# Reshaping a minibinder for a mussel adenylyltransferase

An arginine projects from a helix of nicotinamide mononucleotide adenylyltransferase from the mussel *Mytilus galloprovincialis*, offering both a positively charged tip and a long stem to lean against. This enzyme was the target for a 71-residue minibinder.

Target sequence: MASPRRVVLIACGSYNPVTNMHLRMFELARDSMNRTGRFKVIGGVISPVGDQYEKKDLQPAKHRCNMLREALTSSDWIRMDTWECEQPSWSRTALVLRHHQAILDGAATNNTNNPAPSKRRRREVNRDYINQDDDNANHNLRNKSNSVILFKFVLLL

Starting binder: MTVRELAEEVIKFRERKGKSASAFYRALAANDIGLIIELILDSIEAMTEDEFNEFWDIINEIAKEKGYDDF

This is the structural model for those sequences.
């Protein structure tokens, strides 16, 4: 009856290097979420850590990203995002998640009926801040139903 | 970390902050994975910025202890 919540899956990690298991975990997570009937997974994001992350034998992000790019040529729904590894210092997980959620919220708020382009201001004023394409109330349930929710999975199984 | 394990961490975090977790306990008892995930998402969305930062630091420390930080 009710439309499922739309979700983008994200997984931060070293990807040192990316493996088929990393990609399979995205497929398993999507199937698991979709099977509940409450969610529709509409995309996946691989977010490799930057070179400042303190881990033994971490290869340069440039190489890890090149290998990710090649591995993902066969995927129609998982993409790599380099924002995290382009930062001048290591980014806390919370910062990375807020960054991606803000982008997702901004894409929804850029509909033609959105009078305020700043996601940050809308967020601070109203948690239901994604407007519909129609006439709408600023903080109604319609905003929530159109939201794309970021879900970080840390491990499956 | 499984969905159930993540829910348990959200429960701990909520109870440490003096918030109810009764809905989580009911969803866990019913083994309703979809509802558990929905409760996790709602709880995280309701966090203040400081709570959000603290929560994900906790989750990352647990992942390190269990060897999962090399995803």

Each mutant was built on the working design, the best one up to that point. All structures and outcomes came from comparing predicted interfaces, and none was measured.

## N53D

Predicted affinity rose with N53D, in binder helix 4. The asparagine had rested against target R92 and hydrogen-bonded to R98, the helical arginine. In a shifted pose, aspartate formed salt bridges with both and also met target A94, so charge pairing plausibly explains the gain. This mutant became the working design.

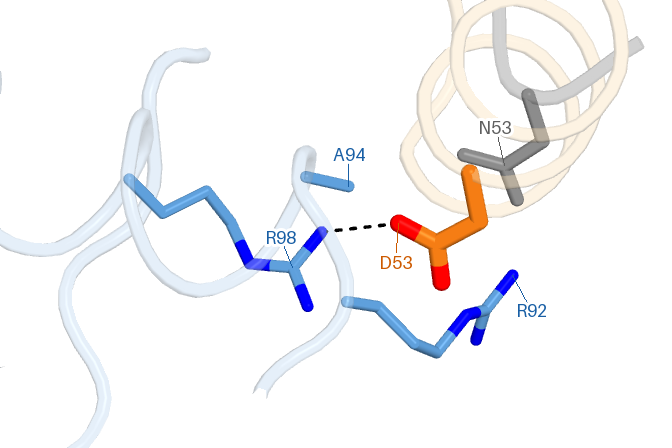
N53D near target R92, A94 and R98, with the old side chain gray, the new one orange and target residues blue. Each close-up shows one of several predicted models, with close polar atoms joined by dashes; the description keeps to bonds found in a majority of the models.

## I37E

I37E, in helix 3, was strongly disfavored by the calculation and was discarded. Isoleucine had nestled against target M33 and F39, whereas the mutant could not be placed reliably. Burying a charge against these oily side chains was probably too costly.

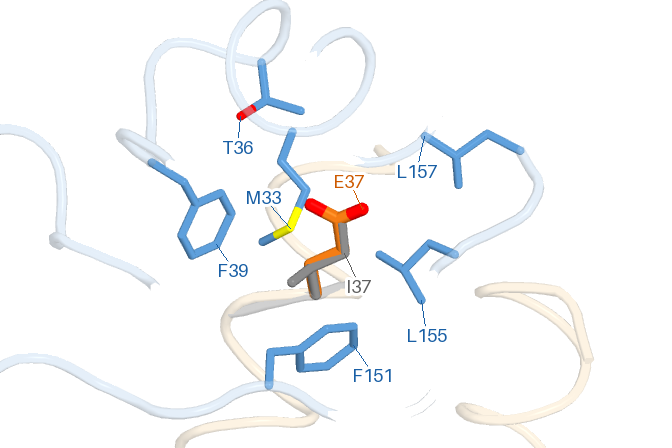
I37E laid onto the earlier pose, near target M33, F39 and F151.

## V3I

V3I, in helix 1, left predicted affinity essentially unchanged. The larger side chain traded target L155 for L156, one hydrophobic neighbor for another, and valine stayed.

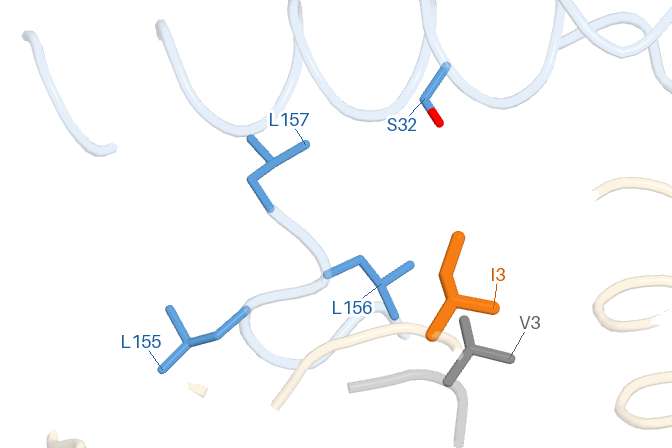
V3I beside target L155, L156 and L157.

## G34Y, F52Y and D69H

Together, G34Y, F52Y and D69H were predicted to diminish binding sharply and were dropped. Binder G34 in helix 3 had grazed target T36, R38 and F39; F52 in helix 4 had covered target A94, L97 and R98; and loop residue D69 had brushed target S14 and K55. No dependable pose emerged, leaving the blame unassigned.

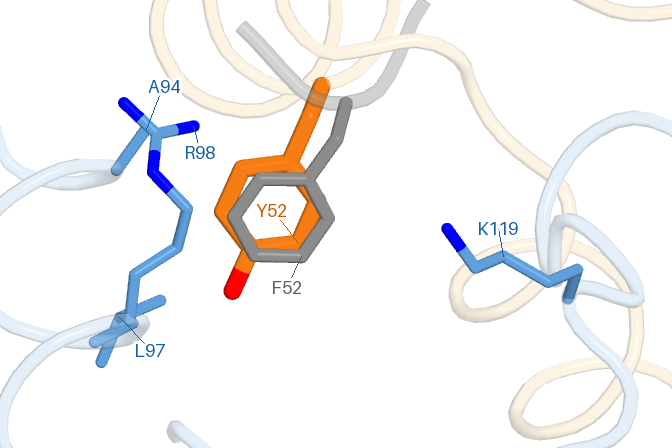
F52Y near target A94, L97 and R98.

## F52S

F52S made little difference to predicted affinity and was not kept. Serine only skimmed target A94 and R98, but the pose shifted and binder M1 gained a backbone hydrogen bond to target L157. Either the ring contributed little or changes elsewhere offset its loss.

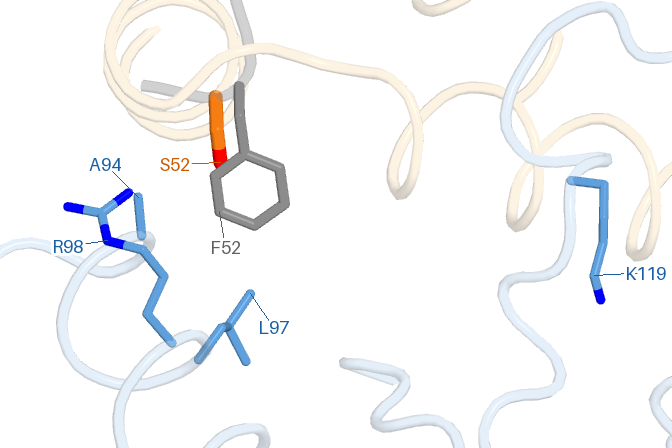
F52S beside target A94, L97 and R98.

## L35E, L41M and W56E

Predicted affinity fell steeply with L35E, L41M and W56E, so the working design stood. In helix 3, L35 had leaned on target R38 and L41 on target F39, I149 and F151, while W56 in helix 4 had lain across target T93, L97 and K152. The mutant lacked a trustworthy pose. Swapping hydrophobic surface for charge may have hurt, though no mutation was tested alone.

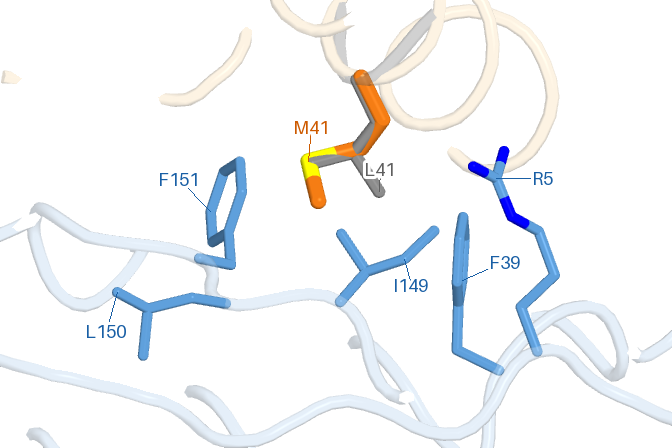
L41M laid onto the earlier pose, near target F39, I149 and F151.

## F52E

F52E was predicted to boost binding. The pose shifted, and glutamate gave up the ring's contacts with target A94 and L97 while staying against R98 and forming a salt bridge to it. Since serine had been neutral here, the gain likely came from adding the charge more than from removing the ring. F52E was carried forward.

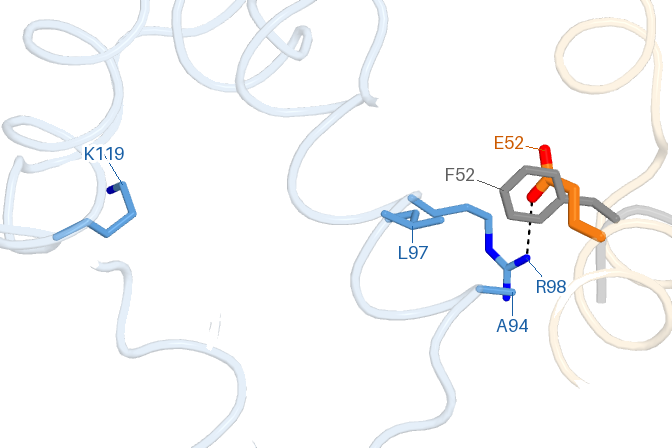
F52E with target A94, L97 and R98.

## V3Q, E52R and D57E

The calculation was indifferent to V3Q, E52R and D57E, which were not adopted. Binder Q3 left target V154, R52 lost the salt bridge to target R98, and E57 in helix 4 touched target R92 without the former ion pair. The contacts do not explain why these losses were tolerated.

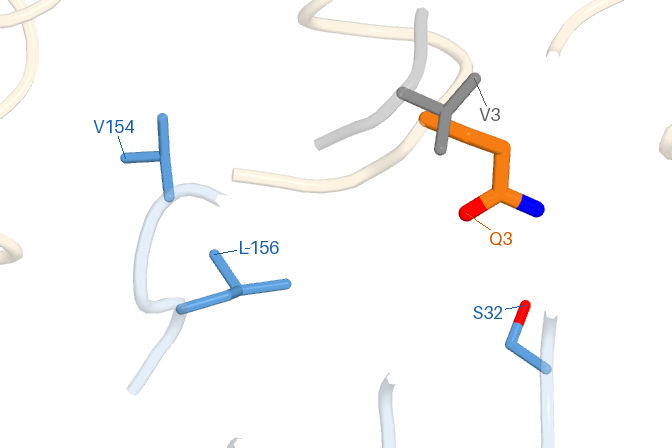
V3Q near target S32, V154 and L156.

## E52S, D53N and W56H

Predicted affinity held level with E52S, D53N and W56H. Binder positions 52 and 53 lost their salt bridges, although N53 hydrogen-bonded to target R98. Histidine retained target A94 and L97 but missed T93 and K152. New contacts from the binder's tail may have compensated, and the working design stayed as it was.

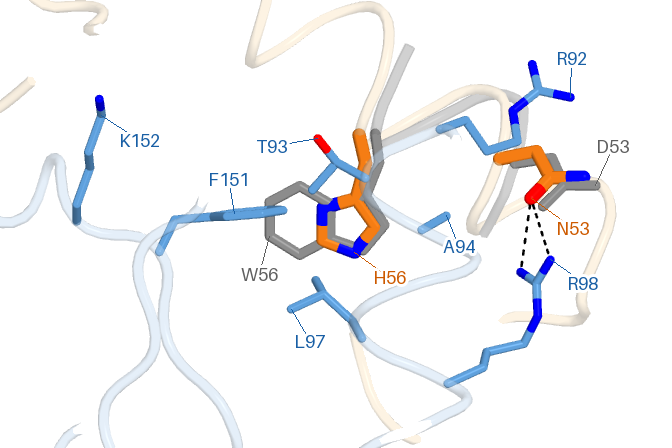
W56H and D53N among target R92, A94, L97 and R98.

## I11V, D53N and N60D

The combination of I11V, D53N and N60D was favored by the calculation. Position 11, in helix 1, had no lasting target contact before or after. N53 exchanged its salt bridges for a hydrogen bond to target R98, and D60 in helix 4 kept a hydrogen bond to target T93 but lost that to K152.

These local changes hardly explain the gain, which may have arisen at the tail: binder F71 acquired a backbone hydrogen bond to target S14 and settled against Y15 and M25. All three mutations entered the working design, with none individually credited.

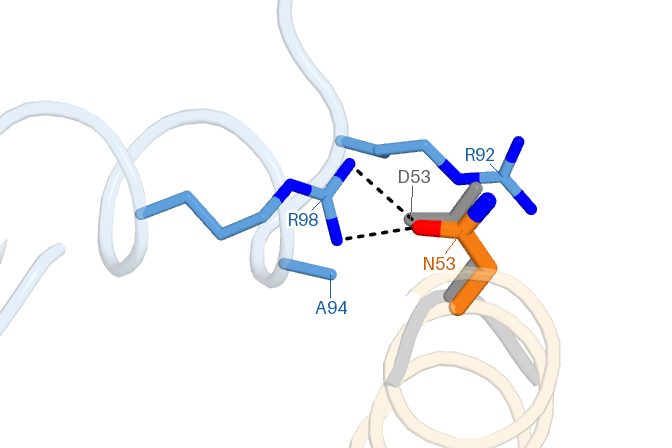
D53N near target R92, A94 and R98.

## D57P

Predicted affinity fell with D57P, and aspartate was retained. Proline removed the salt bridge to target R92, and binder N53 also lost touch with that arginine. Lacking a backbone amide hydrogen, proline may have disturbed helix 4 as well.

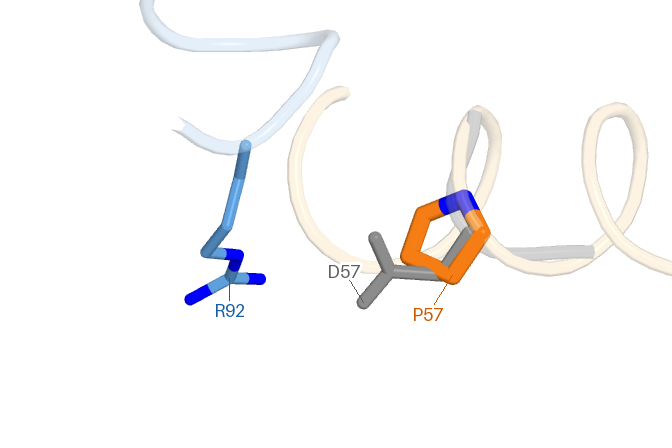
D57P beside target R92.

## L35D, E52Y and D70Y

L35D, E52Y and D70Y were disfavored by the calculation and set aside. In a shifted pose, D35 replaced a nonpolar contact with a salt bridge to target R38. However, Y52 traded its bridge to target R98 for contact with A94, and Y70 in the tail lost its bridge to target K55. The losses may have outweighed the new pairing.

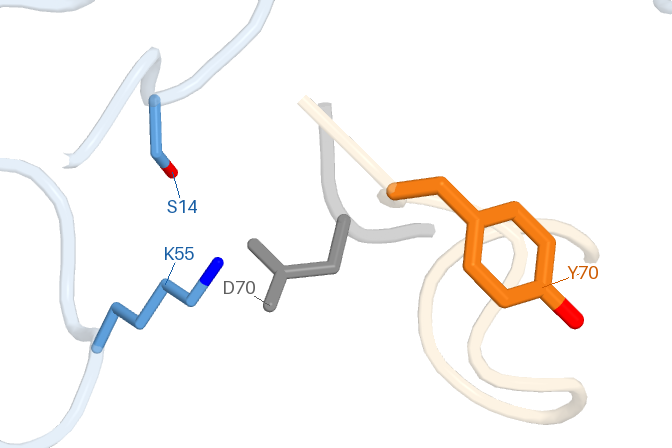
D70Y near target S14 and K55.

## Y68F

Y68F was neutral in the calculation and was not kept. Tyrosine at this loop position had only brushed target V154 and L155, and phenylalanine still grazed V154, suggesting that the hydroxyl did little.

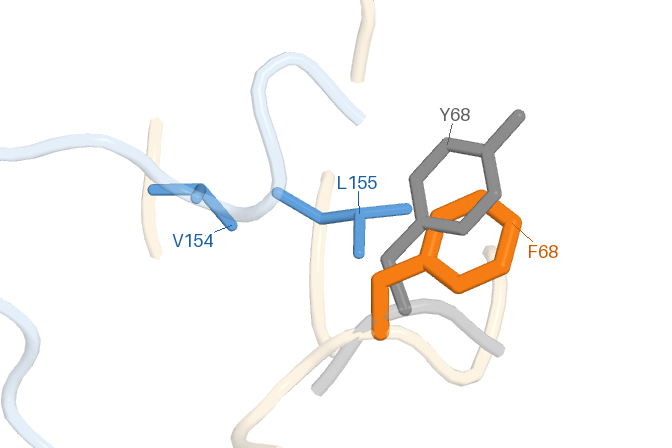
Y68F beside target V154 and L155.

## D32P, E49D and D70S

Predicted affinity fell sharply with D32P, E49D and D70S, and all were dropped. Loop position 32 lost its faint contact with target R38, the shorter D49 in helix 4 no longer reached target R98, and S70 gave up the salt bridge to target K55. The pose moved and binder E52 lost its bridge to target R98, so the damage may have been spread widely.

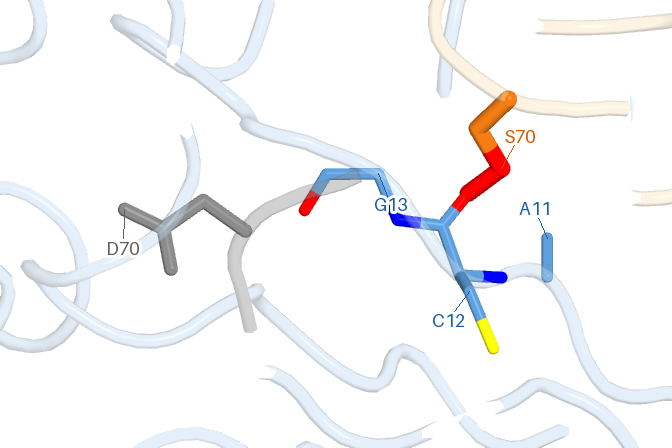
D70S near target A11, C12 and G13, with the old binder laid onto the new pose.

## Y68F, D70T and F71M

Y68F, D70T and F71M left predicted binding about where it was and were not adopted. F68 met target L156, but T70 lost the bridge to target K55, and M71 abandoned target S14, Y15, H22 and M25. Binder E45 gained a bridge to target K144, which may have compensated. The result cautions against treating the F71 contacts as essential.

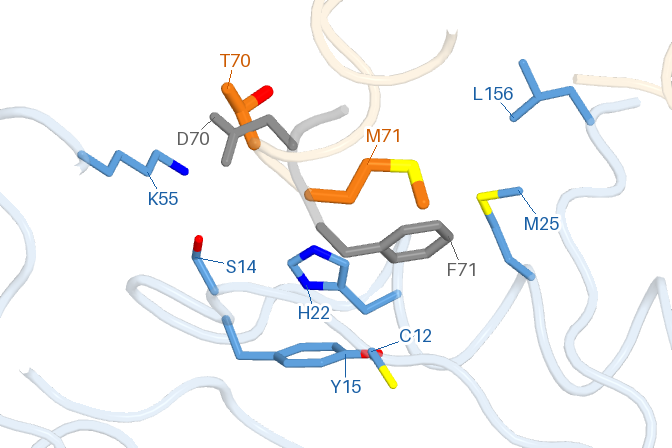
F71M and D70T near target S14, Y15, H22, M25 and K55.

## G34S

G34S was predicted to diminish binding, so glycine stayed. Serine pressed against target T36 and R38, which glycine had only skimmed, while binder L35, D70 and F71 lost contacts with target R38, K55 and Y15, respectively. Space here is probably tight, consistent with the mutant containing G34Y.

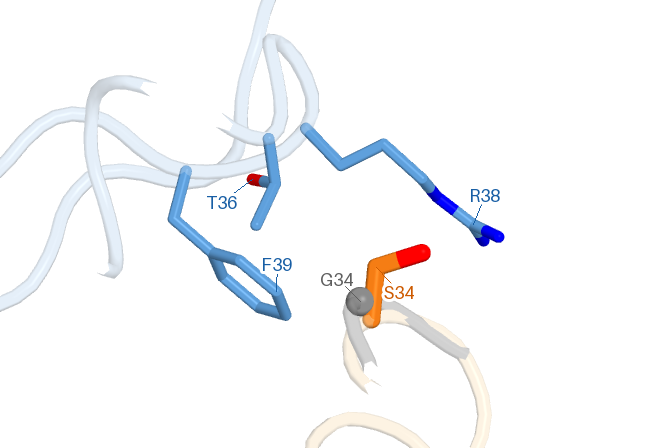
G34S beside target T36, R38 and F39.

## E49M

Predicted affinity scarcely moved with E49M, and glutamate remained. Both side chains lay against target R98, suggesting that reach matters more than charge at this position.

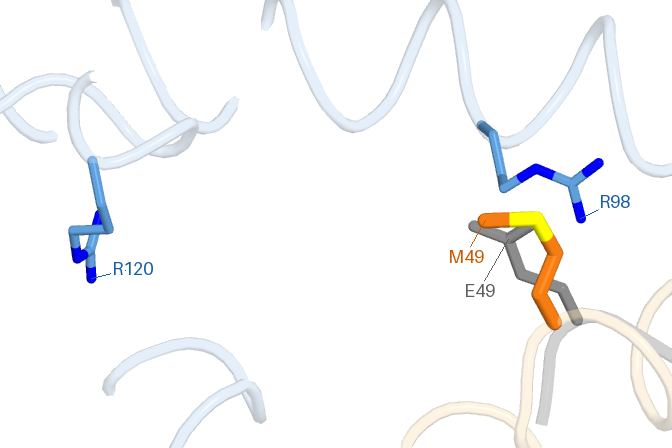
E49M near target R98 and R120.

## N53Y

N53Y brought no clear change in predicted binding and was not kept. Tyrosine spread over target R92, A94 and L95 but lost the hydrogen bond to R98, which instead paired with binder E49. The exchange appears to have been even.

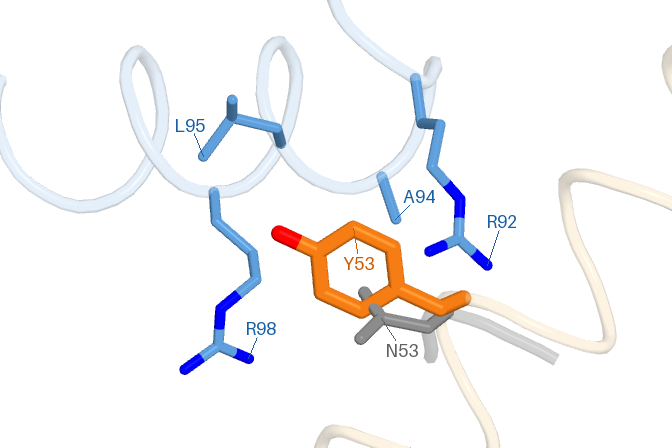
N53Y among target R92, A94, L95 and R98.

## The final design: I11V, F52E and N60D

Best sequence overall: MTVRELAEEVVKFRERKGKSASAFYRALAANDIGLIIELILDSIEAMTEDEENEFWDIIDEIAKEKGYDDF

This design carried I11V, F52E and N60D, with position 53 back to asparagine. The calculation strongly favored it over the start, and its interface was predicted with confidence.

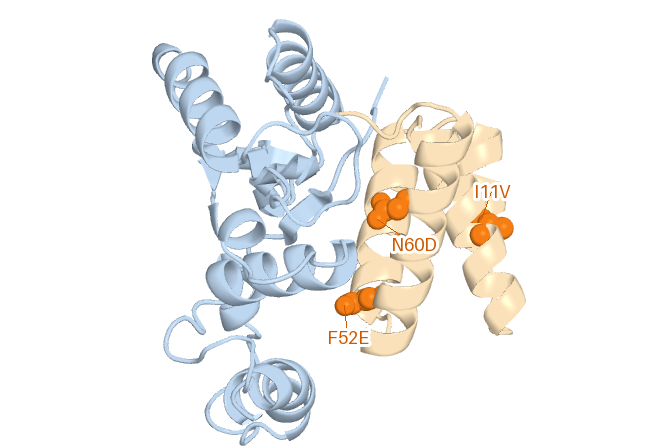
The final complex, with the target pale blue, the binder pale orange and side chains that differ from the start as orange spheres.

## What this target wants from a binder

The predictions favor a hydrophobic core with acidic edges. Binder I37 and L41 supply nonpolar side chains for target M33, F39, I149 and F151, while an aromatic ring at binder position 56 covers target A94 and L97. Around them, binder E38 and D42 pair with target R5, E52 with target R98, D57 with target R92, and D70 with target K55.

An acid facing target R98 was favored at either binder position 52 or 53, although combined mutants showed that neither was indispensable. Binder positions 3, 49 and 68 tolerated replacements of similar size.

The predictions argue against a charge at binder position 37, proline at 57, and even a small side chain in place of G34. They favor keeping the core oily, leaving that glycine its room, and placing carboxylates within reach of the target's arginines.